# Side-chain swaps in a minibinder for a Yippee domain protein

The starting design is a 72-residue minibinder with three helices, modelled against a Yippee domain-containing protein from Brassiceae. All structures and binding effects here are computed, not measured, and may be mistaken.

Target sequence: MGMVFLIEKEEPAFTCVTCNAQIALGAHLLDDFYNLFEFYQVYNVMVGKDLVPYGNDLYYGYEVSCVNCCTVIGWRQIQDEPGTLYFRFEHGRIAPPPPPPPPPPPPPPPPQNPPDVQP

Starting binder: SMQAYLKSPKGRREFLIRKRNPLQRRARQSEKRIQEIEEQGDPSQEDQQEIQKKRQNLQMIAEFLQIIAERL

Here is the predicted structure of the unmutated complex.
């Protein structure tokens, strides 16, 4: 049963606001929580080696930077309970993908000949 | 898969609970630390700054817990 389809070539992505590098996909968004986008999968980032405080020292995480422009854009959150690791980015550091364009208008209906045969 | 689970209603609820539990624990720890400092008497300027920061964090935690509760 060997038919292979290339169904999806490109997904809309969240991008670094500084350099437009693709950072995360909408399909991987866990939550938009208190001005932070949270993802379980990200791309084109470097994760720092040092654990740093953020969020008024409420949280700790490793700094996450865009690989293209080296700007710090978020953190790899260290979960106090084991089993969940995720990434947080500030709303001003990455941008959501633009909304899809509206669909084109439907074509006009064709002229209808068979019902036009009236009694 | 882990992606499908985290997008499901059950996975979303568990993710929210995993956010909630450490915040609740940190709130209890912060309250305990404030009480310990205040029971010593004559808090230093450094101790007073620590109390103020922990009270600000308790207010932030209360806001986060409210958001989580509305989504659960």
């Amino acid at each position: 049963m060997g038919m292979v389809f290339l169904i999806e070539k490109e997904e809309p992505a969240f991008t670094c606001v500084t350099c437009n590098a693709q950072i995360a996909l909408g399909a991987h968004l866990l939550d938009d929580f208190y001005n932070l986008f949270e993802f379980y999968q990200v791309y084109n980032v470097m994760v720092g080696k040092d654990l740093v405080p953020y969020g008024n020292d409420l949280y700790y995480g490793y700094e996450v930077s865009c690989v293209n422009c080296c700007t710090v854009i978020g953190w790899r959150q260290i979960q106090d309970e084991p089993g969940t690791l995720y990434f947080r980015f500030e709303h001003g550091r990455i941008a959501p993908p633009p909304p899809p364009p509206p669909p084109p208008p439907p074509p006009p209906p064709p002229p209808q000949n068979p019902p036009d045969v009236q009694p | 898969s882990m992606q499908a689970y985290l997008k499901s209603p059950k996975g979303r609820r568990e993710f929210l609970i995993r956010k909630r539990n450490p915040l609740q624990r940190r709130a209890r720890q912060s309250e305990k630390r404030i009480q310990e400092i205040e029971e010593q008497g004559d808090p230093s300027q450094e101790d007073q700054q620590e109390i103020q920061k922990k009270r600000q964090n308790l207010q932030m935690i209360a806001e986060f817990l409210q958001i989580i509760a509305e989504r659960l």

The binder's first helix rests on target Leu30 and Tyr40. The second runs from target Leu30 and Tyr86, past the acidic Asp31 and Glu38, to Tyr59, Leu58 and Asp80. The third covers target Phe33, Tyr34 and Leu58, with salt bridges to Asp57 and Asp31 on either side. Each candidate makes its swaps in the current lead, the best design so far, and is compared with it.

## Pro22Ala

Binder Pro22, in the second helix, lies against target Asp80. What happens with alanine there?

The candidate is a poorer predicted binder, with no reliable placement on the target. Alanine usually suits a helix, but may offer too little surface to replace the proline ring.

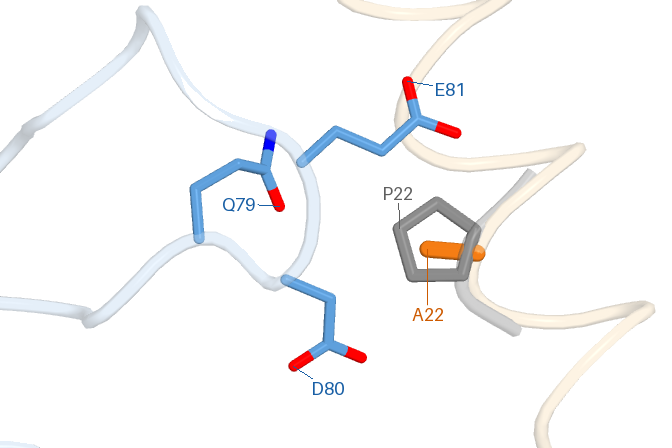
Pro22Ala overlaid on the earlier pose near target Gln79, Asp80 and Glu81, with the old side chain gray, the new one orange and target residues blue. Only one of the repeated predictions is pictured each time, with dashes for its possible hydrogen bonds; some don't hold up in repeat predictions, and the text doesn't count them.

## Phe15His

Binder Phe15, in the second helix, packs against target Leu30 and Tyr86. How does a polar ring compare?

It comes out ahead in the prediction and becomes the current lead. His15 keeps that packing and adds a hydrogen bond to target Glu38, probably suiting a spot where nonpolar surface meets an acid. Elsewhere, binder Lys7 and Lys19 gain packing on target Ala27 and Glu38 respectively, while binder Arg18 loses its hydrogen bond to target Thr84.

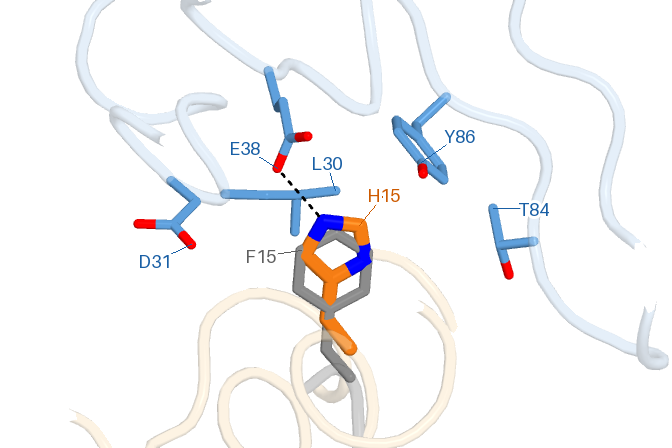
Phe15His with target Leu30, Asp31, Glu38, Thr84 and Tyr86.

## Phe64Asp

In the third helix, binder Phe64 sits among target Phe33, Tyr34, Leu58 and Tyr59. What does aspartate do here?

Predicted binding is much weaker, and no convincing complex emerges. A short, charged side chain would likely leave this hydrophobic patch unfilled while being costly to bury.

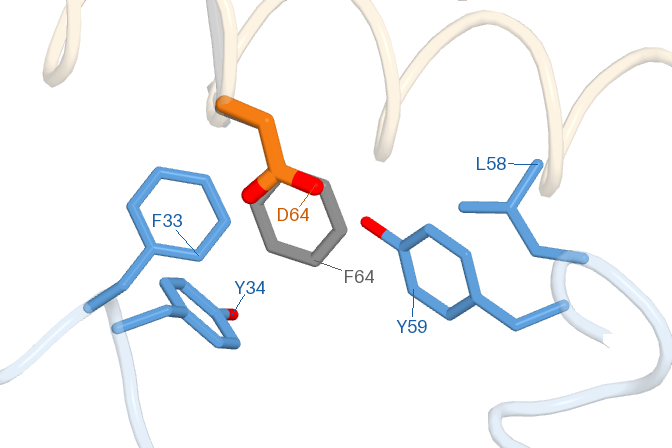
Phe64Asp overlaid on the earlier pose with target Phe33, Tyr34, Leu58 and Tyr59.

## Gln3Glu + Arg71Tyr

Near the binder's ends, Gln3 touches target Tyr40, while Arg71 forms a salt bridge with target Asp31 and a hydrogen bond to the Asp32 backbone. How do glutamate and tyrosine fare?

The pair is predicted to impair binding severely, leaving the pose uncertain. Tyrosine cannot make the salt bridge, and glutamate adds negative charge against an acidic target. Either could be responsible.

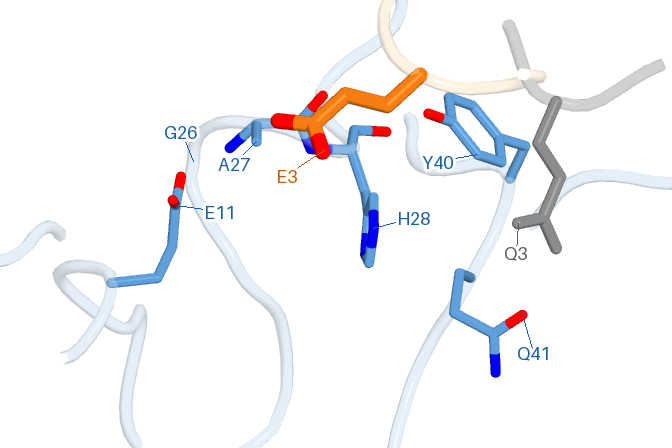
Gln3Glu overlaid on the earlier pose near target His28, Tyr40 and Gln41.

## Gln3Tyr

What if binder Gln3, resting on target Tyr40, alone becomes tyrosine?

This candidate comes out far behind in the prediction and has no dependable pose. The ring may be too bulky for a site that accommodates a slender, neutral amide.

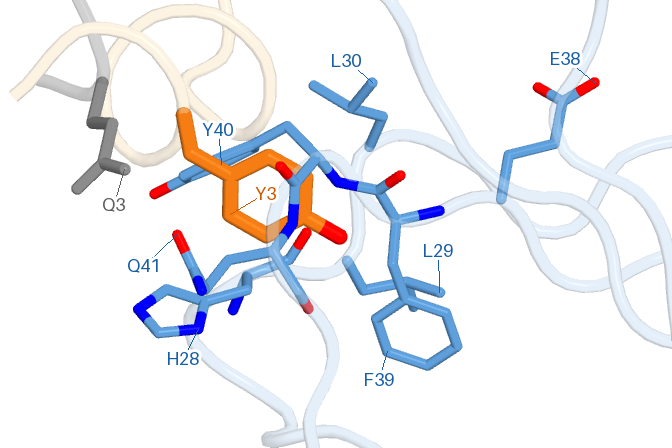
Gln3Tyr overlaid on the earlier pose near target His28, Leu30, Tyr40 and Gln41.

## His15Phe + Glu63Ala

Binder His15 packs on target Leu30 and Tyr86 and hydrogen-bonds to Glu38. In the third helix, binder Glu63 hydrogen-bonds to target Tyr34. What follows when both turn nonpolar?

The result is a much poorer predicted binder that cannot be placed with confidence. Neither new side chain can make those hydrogen bonds. The starting design held a pose with Phe15, so losing Glu63 may contribute, though that swap is never tested alone.

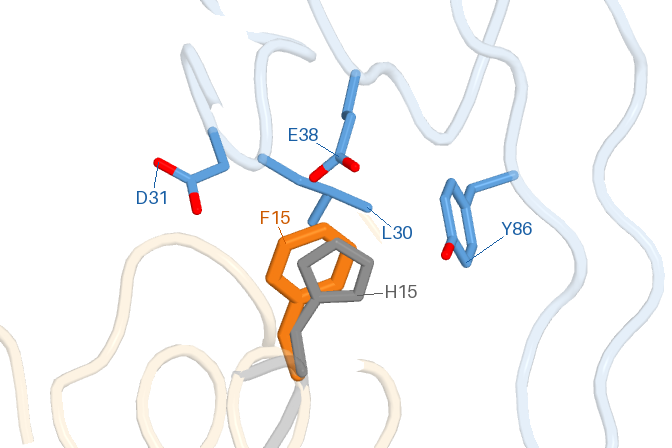
His15Phe overlaid on the earlier pose with target Leu30, Asp31, Glu38 and Tyr86.

## Leu6Glu

In the current lead, first-helix Leu6 contacts target Leu30, Tyr40 and Thr84. How does glutamate perform in its place?

Predicted binding is weaker. Glu6 still reaches target Tyr40 but loses Leu30 and Thr84, suggesting that a carboxylate covers this largely nonpolar surface less well.

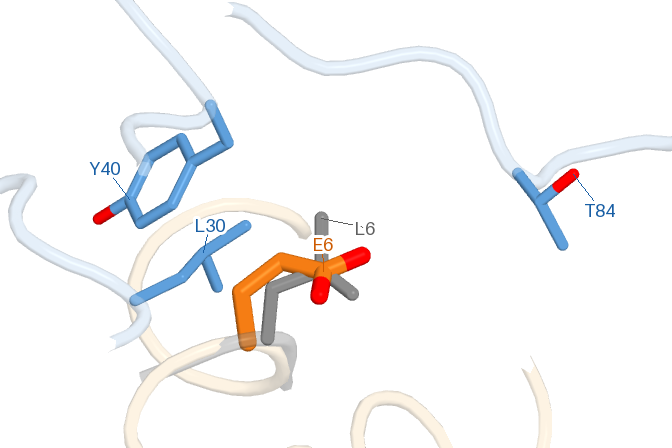
Leu6Glu with target Leu30, Tyr40 and Thr84.

## Phe64Met

Binder Phe64 packs against target Phe33, Tyr34, Leu58 and Tyr59. What comes of exchanging the ring for methionine?

The swap is predicted to improve binding greatly, and the current lead now carries His15 and Met64. Methionine touches the same residues, while packing on target Tyr34 passes from binder Ile67 to Glu63. The contacts hardly explain so large a gain, but a flexible hydrophobic chain may fit the patch more comfortably than a rigid ring.

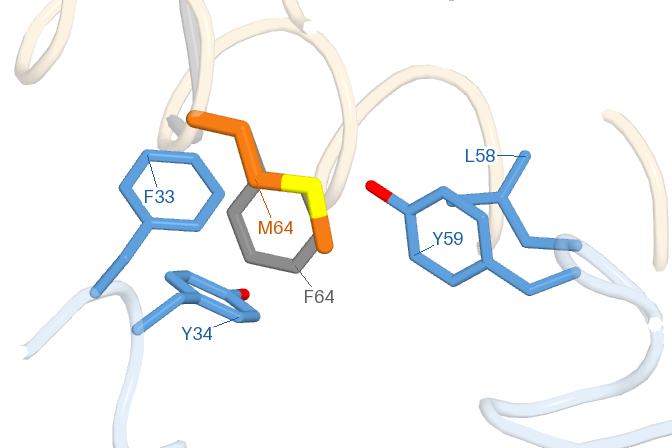
Phe64Met with target Phe33, Tyr34, Leu58 and Tyr59.

## Leu23Tyr

Binder Leu23, in the second helix, leans on target Tyr59. What is the effect of tyrosine here?

The candidate is a far poorer predicted binder. Tyr23 keeps the contact, reaches target Phe33 and hydrogen-bonds to target Tyr59 and Arg88. However, binder Met64 loses target Leu58, and binder Lys7 loses a hydrogen bond to the target's Leu29 backbone. The larger ring may disturb how the helices sit, despite its added contacts.

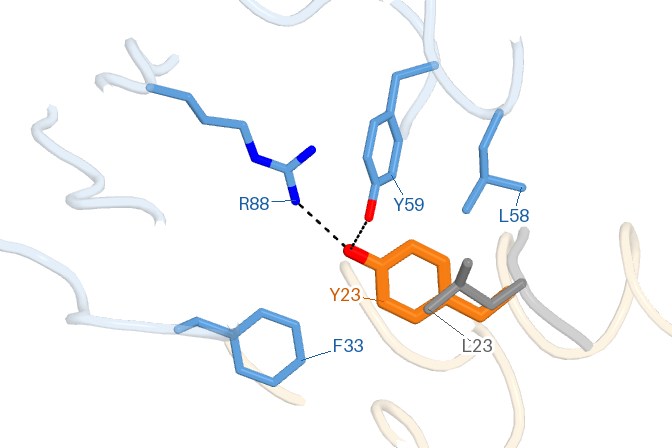
Leu23Tyr with target Phe33, Leu58, Tyr59 and Arg88.

## Arg26Leu + Ile61Val

In the current lead, Arg26 and Ile61 meet target Leu58 from the second and third helices. What do leucine and valine change?

Predicted binding is about the same, so neither swap is kept. Val61 maintains the contact, whereas Leu26 only grazes it. Binder Asn57 and Met60 settle onto target Leu58 as Met64 leaves it, so gains and losses may cancel.

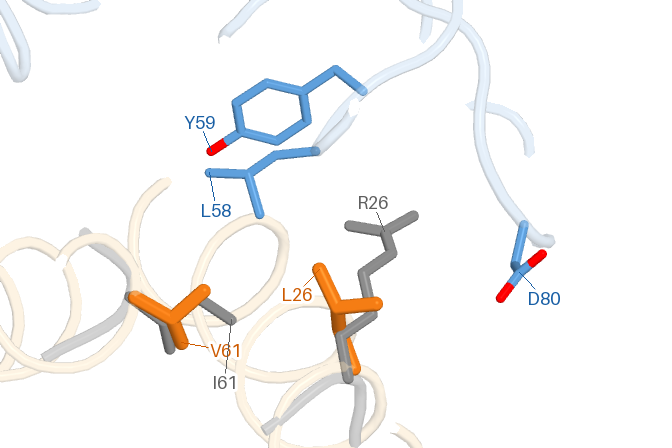
Arg26Leu + Ile61Val with target Leu58, Tyr59 and Asp80.

## Lys19Ser

Binder Lys19, in the second helix, forms salt bridges with target Asp31 and Glu38 and lies along Phe33. How does serine compare?

It is predicted to impair binding sharply, and no trustworthy pose remains. Serine has neither the charge to pair with the acids nor the length to cover the ring, which probably explains the loss.

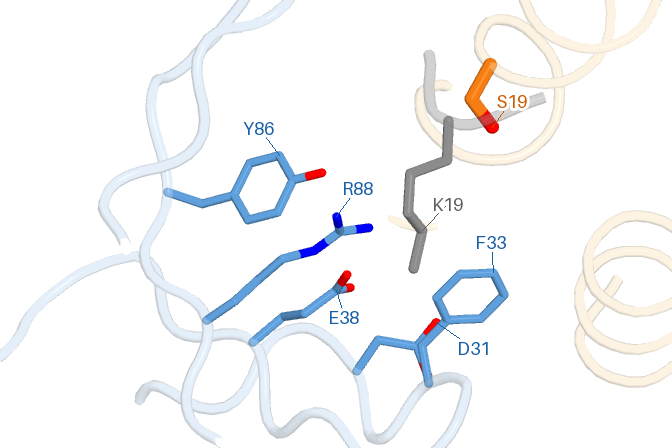
Lys19Ser overlaid on the earlier pose with target Asp31, Phe33, Glu38, Tyr86 and Arg88.

## Ile61Val

Binder Ile61 touches target Leu58. What does valine do on its own?

The prediction is essentially unchanged, and the current lead keeps isoleucine. Val61 still packs on target Leu58, so the extra carbon appears to matter little.

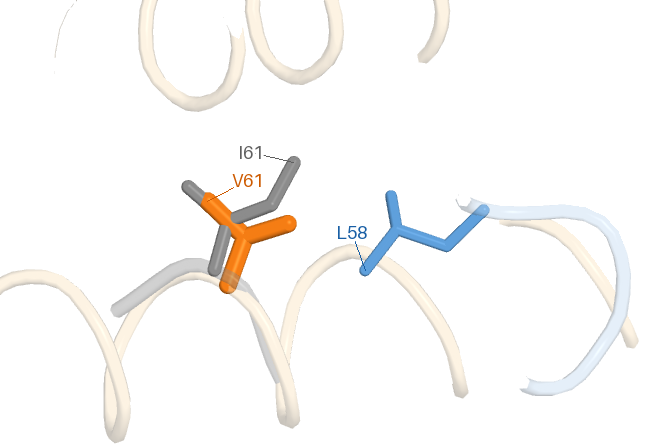
Ile61Val with target Leu58.

## Met60Ile + Met64Phe

Binder Met60 only brushes target Tyr34, Gly55, Asn56 and Leu58, while Met64 packs on target Phe33, Tyr34, Leu58 and Tyr59. How do isoleucine and phenylalanine fare together?

They come out well behind in the prediction. Ile60 and binder Asn57 now pack on target Leu58, while Phe64 misses it but keeps the aromatic contacts. Undoing the earlier methionine swap probably accounts for much of the drop, though Ile60's share is unknown.

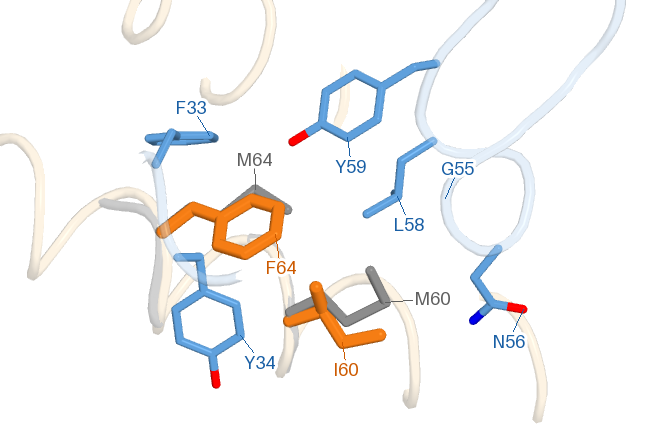
Met60Ile + Met64Phe with target Phe33, Tyr34, Gly55, Asn56, Leu58 and Tyr59.

## Met64Glu

Binder Met64 occupies the patch formed by target Phe33, Tyr34, Leu58 and Tyr59. What about glutamate, which is similar in length?

Predicted binding is far weaker, with no clear docking position. Taken with the aspartate result, this suggests that the patch needs hydrophobic character as well as reach.

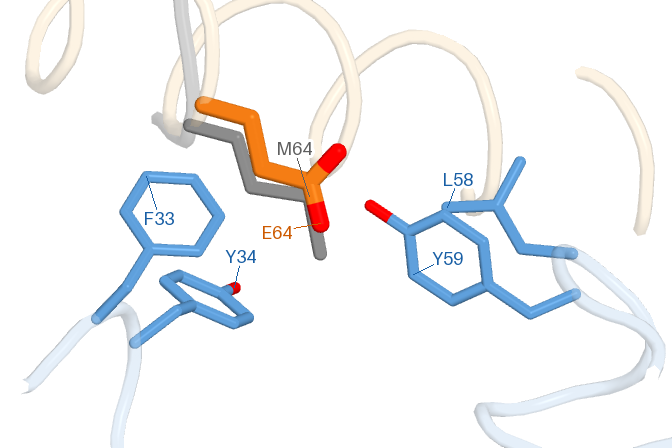
Met64Glu overlaid on the earlier pose with target Phe33, Tyr34, Leu58 and Tyr59.

## Pro22Leu + Arg26Leu

Binder Pro22 touches target Asp80, and Arg26, a turn further along, touches target Leu58. What happens when both become leucine?

The candidate is a better predicted binder, and both swaps join the current lead. Leu22 packs on target Tyr59, and Leu26 on Leu58 and Tyr59, which binder Met64 no longer touches. Binder Ile67 regains target Tyr34. The leucines plausibly form a shared hydrophobic surface. Leu26 brought no gain alongside Val61, but Leu22 is never tested alone, so the credit stays with the pair.

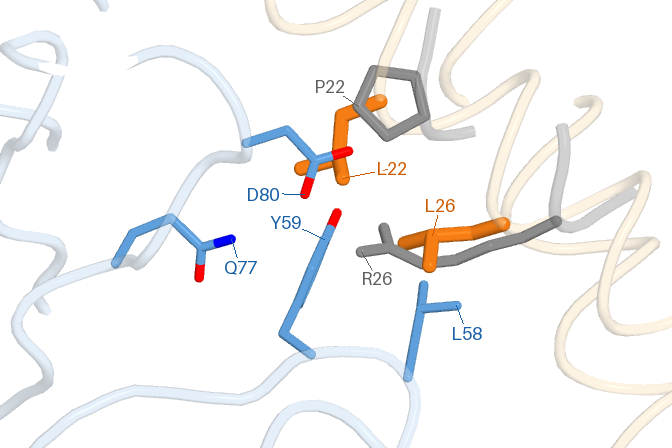
Pro22Leu + Arg26Leu with target Leu58, Tyr59, Gln77 and Asp80.

## His15Trp + Ile67Trp

Binder His15 packs on target Leu30 and Tyr86 and hydrogen-bonds to Glu38, while third-helix Ile67 covers target Phe33 and Tyr34. What does tryptophan at both positions do?

Predicted binding is much weaker. Trp15 keeps the packing and adds target Thr84, but hydrogen-bonds to Asp31 instead of Glu38. Trp67 holds only target Phe33. Binder Arg12 gains a salt bridge to target Asp31 as Arg71 loses its own, binder Leu23 leaves target Tyr59, and binder Lys19 nears the like-charged target Arg88. One or both rings may be shifting the binder out of place.

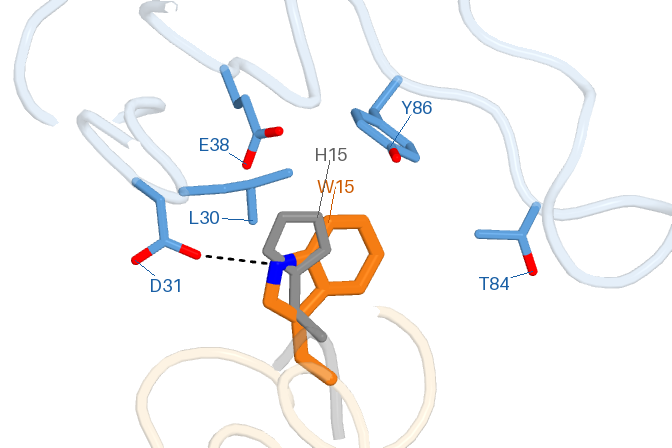
His15Trp with target Leu30, Asp31, Glu38, Thr84 and Tyr86.

## What this target wants from a binder

The best design carries Phe15His + Pro22Leu + Arg26Leu + Phe64Met. It is a far better predicted binder than the start, with a confidently modelled interface.

Final binder: SMQAYLKSPKGRREHLIRKRNLLQRLARQSEKRIQEIEEQGDPSQEDQQEIQKKRQNLQMIAEMLQIIAERL

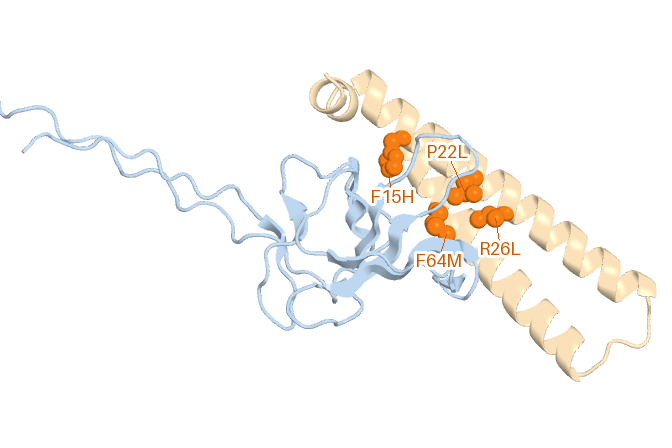
The final complex, with the target pale blue, the binder pale orange and side chains that differ from the start as orange spheres.

The predictions favor moderately sized hydrophobic side chains over target Phe33, Tyr34, Leu58 and Tyr59. Methionine does best among the residues tried at binder position 64, supported by leucines at 22, 23 and 26, isoleucine at 67, and isoleucine or valine at 61. Binder Leu6 similarly covers target Leu30 and Tyr40.

At the target's acidic Asp31 and Glu38, they favor a long positive side chain at binder position 19 and a compact hydrogen-bonding ring at 15. The best model also retains polar contacts from binder Gln3, Glu63 and Arg71, although the last two are changed only in pairs.

The predictions argue against acids at binder positions 6 and 64, alanine at 22, serine at 19, tyrosine at 3 or 23, and tryptophans at 15 and 67 together. They favor side chains that fit without displacing their neighbors, even over larger ones that make more contacts.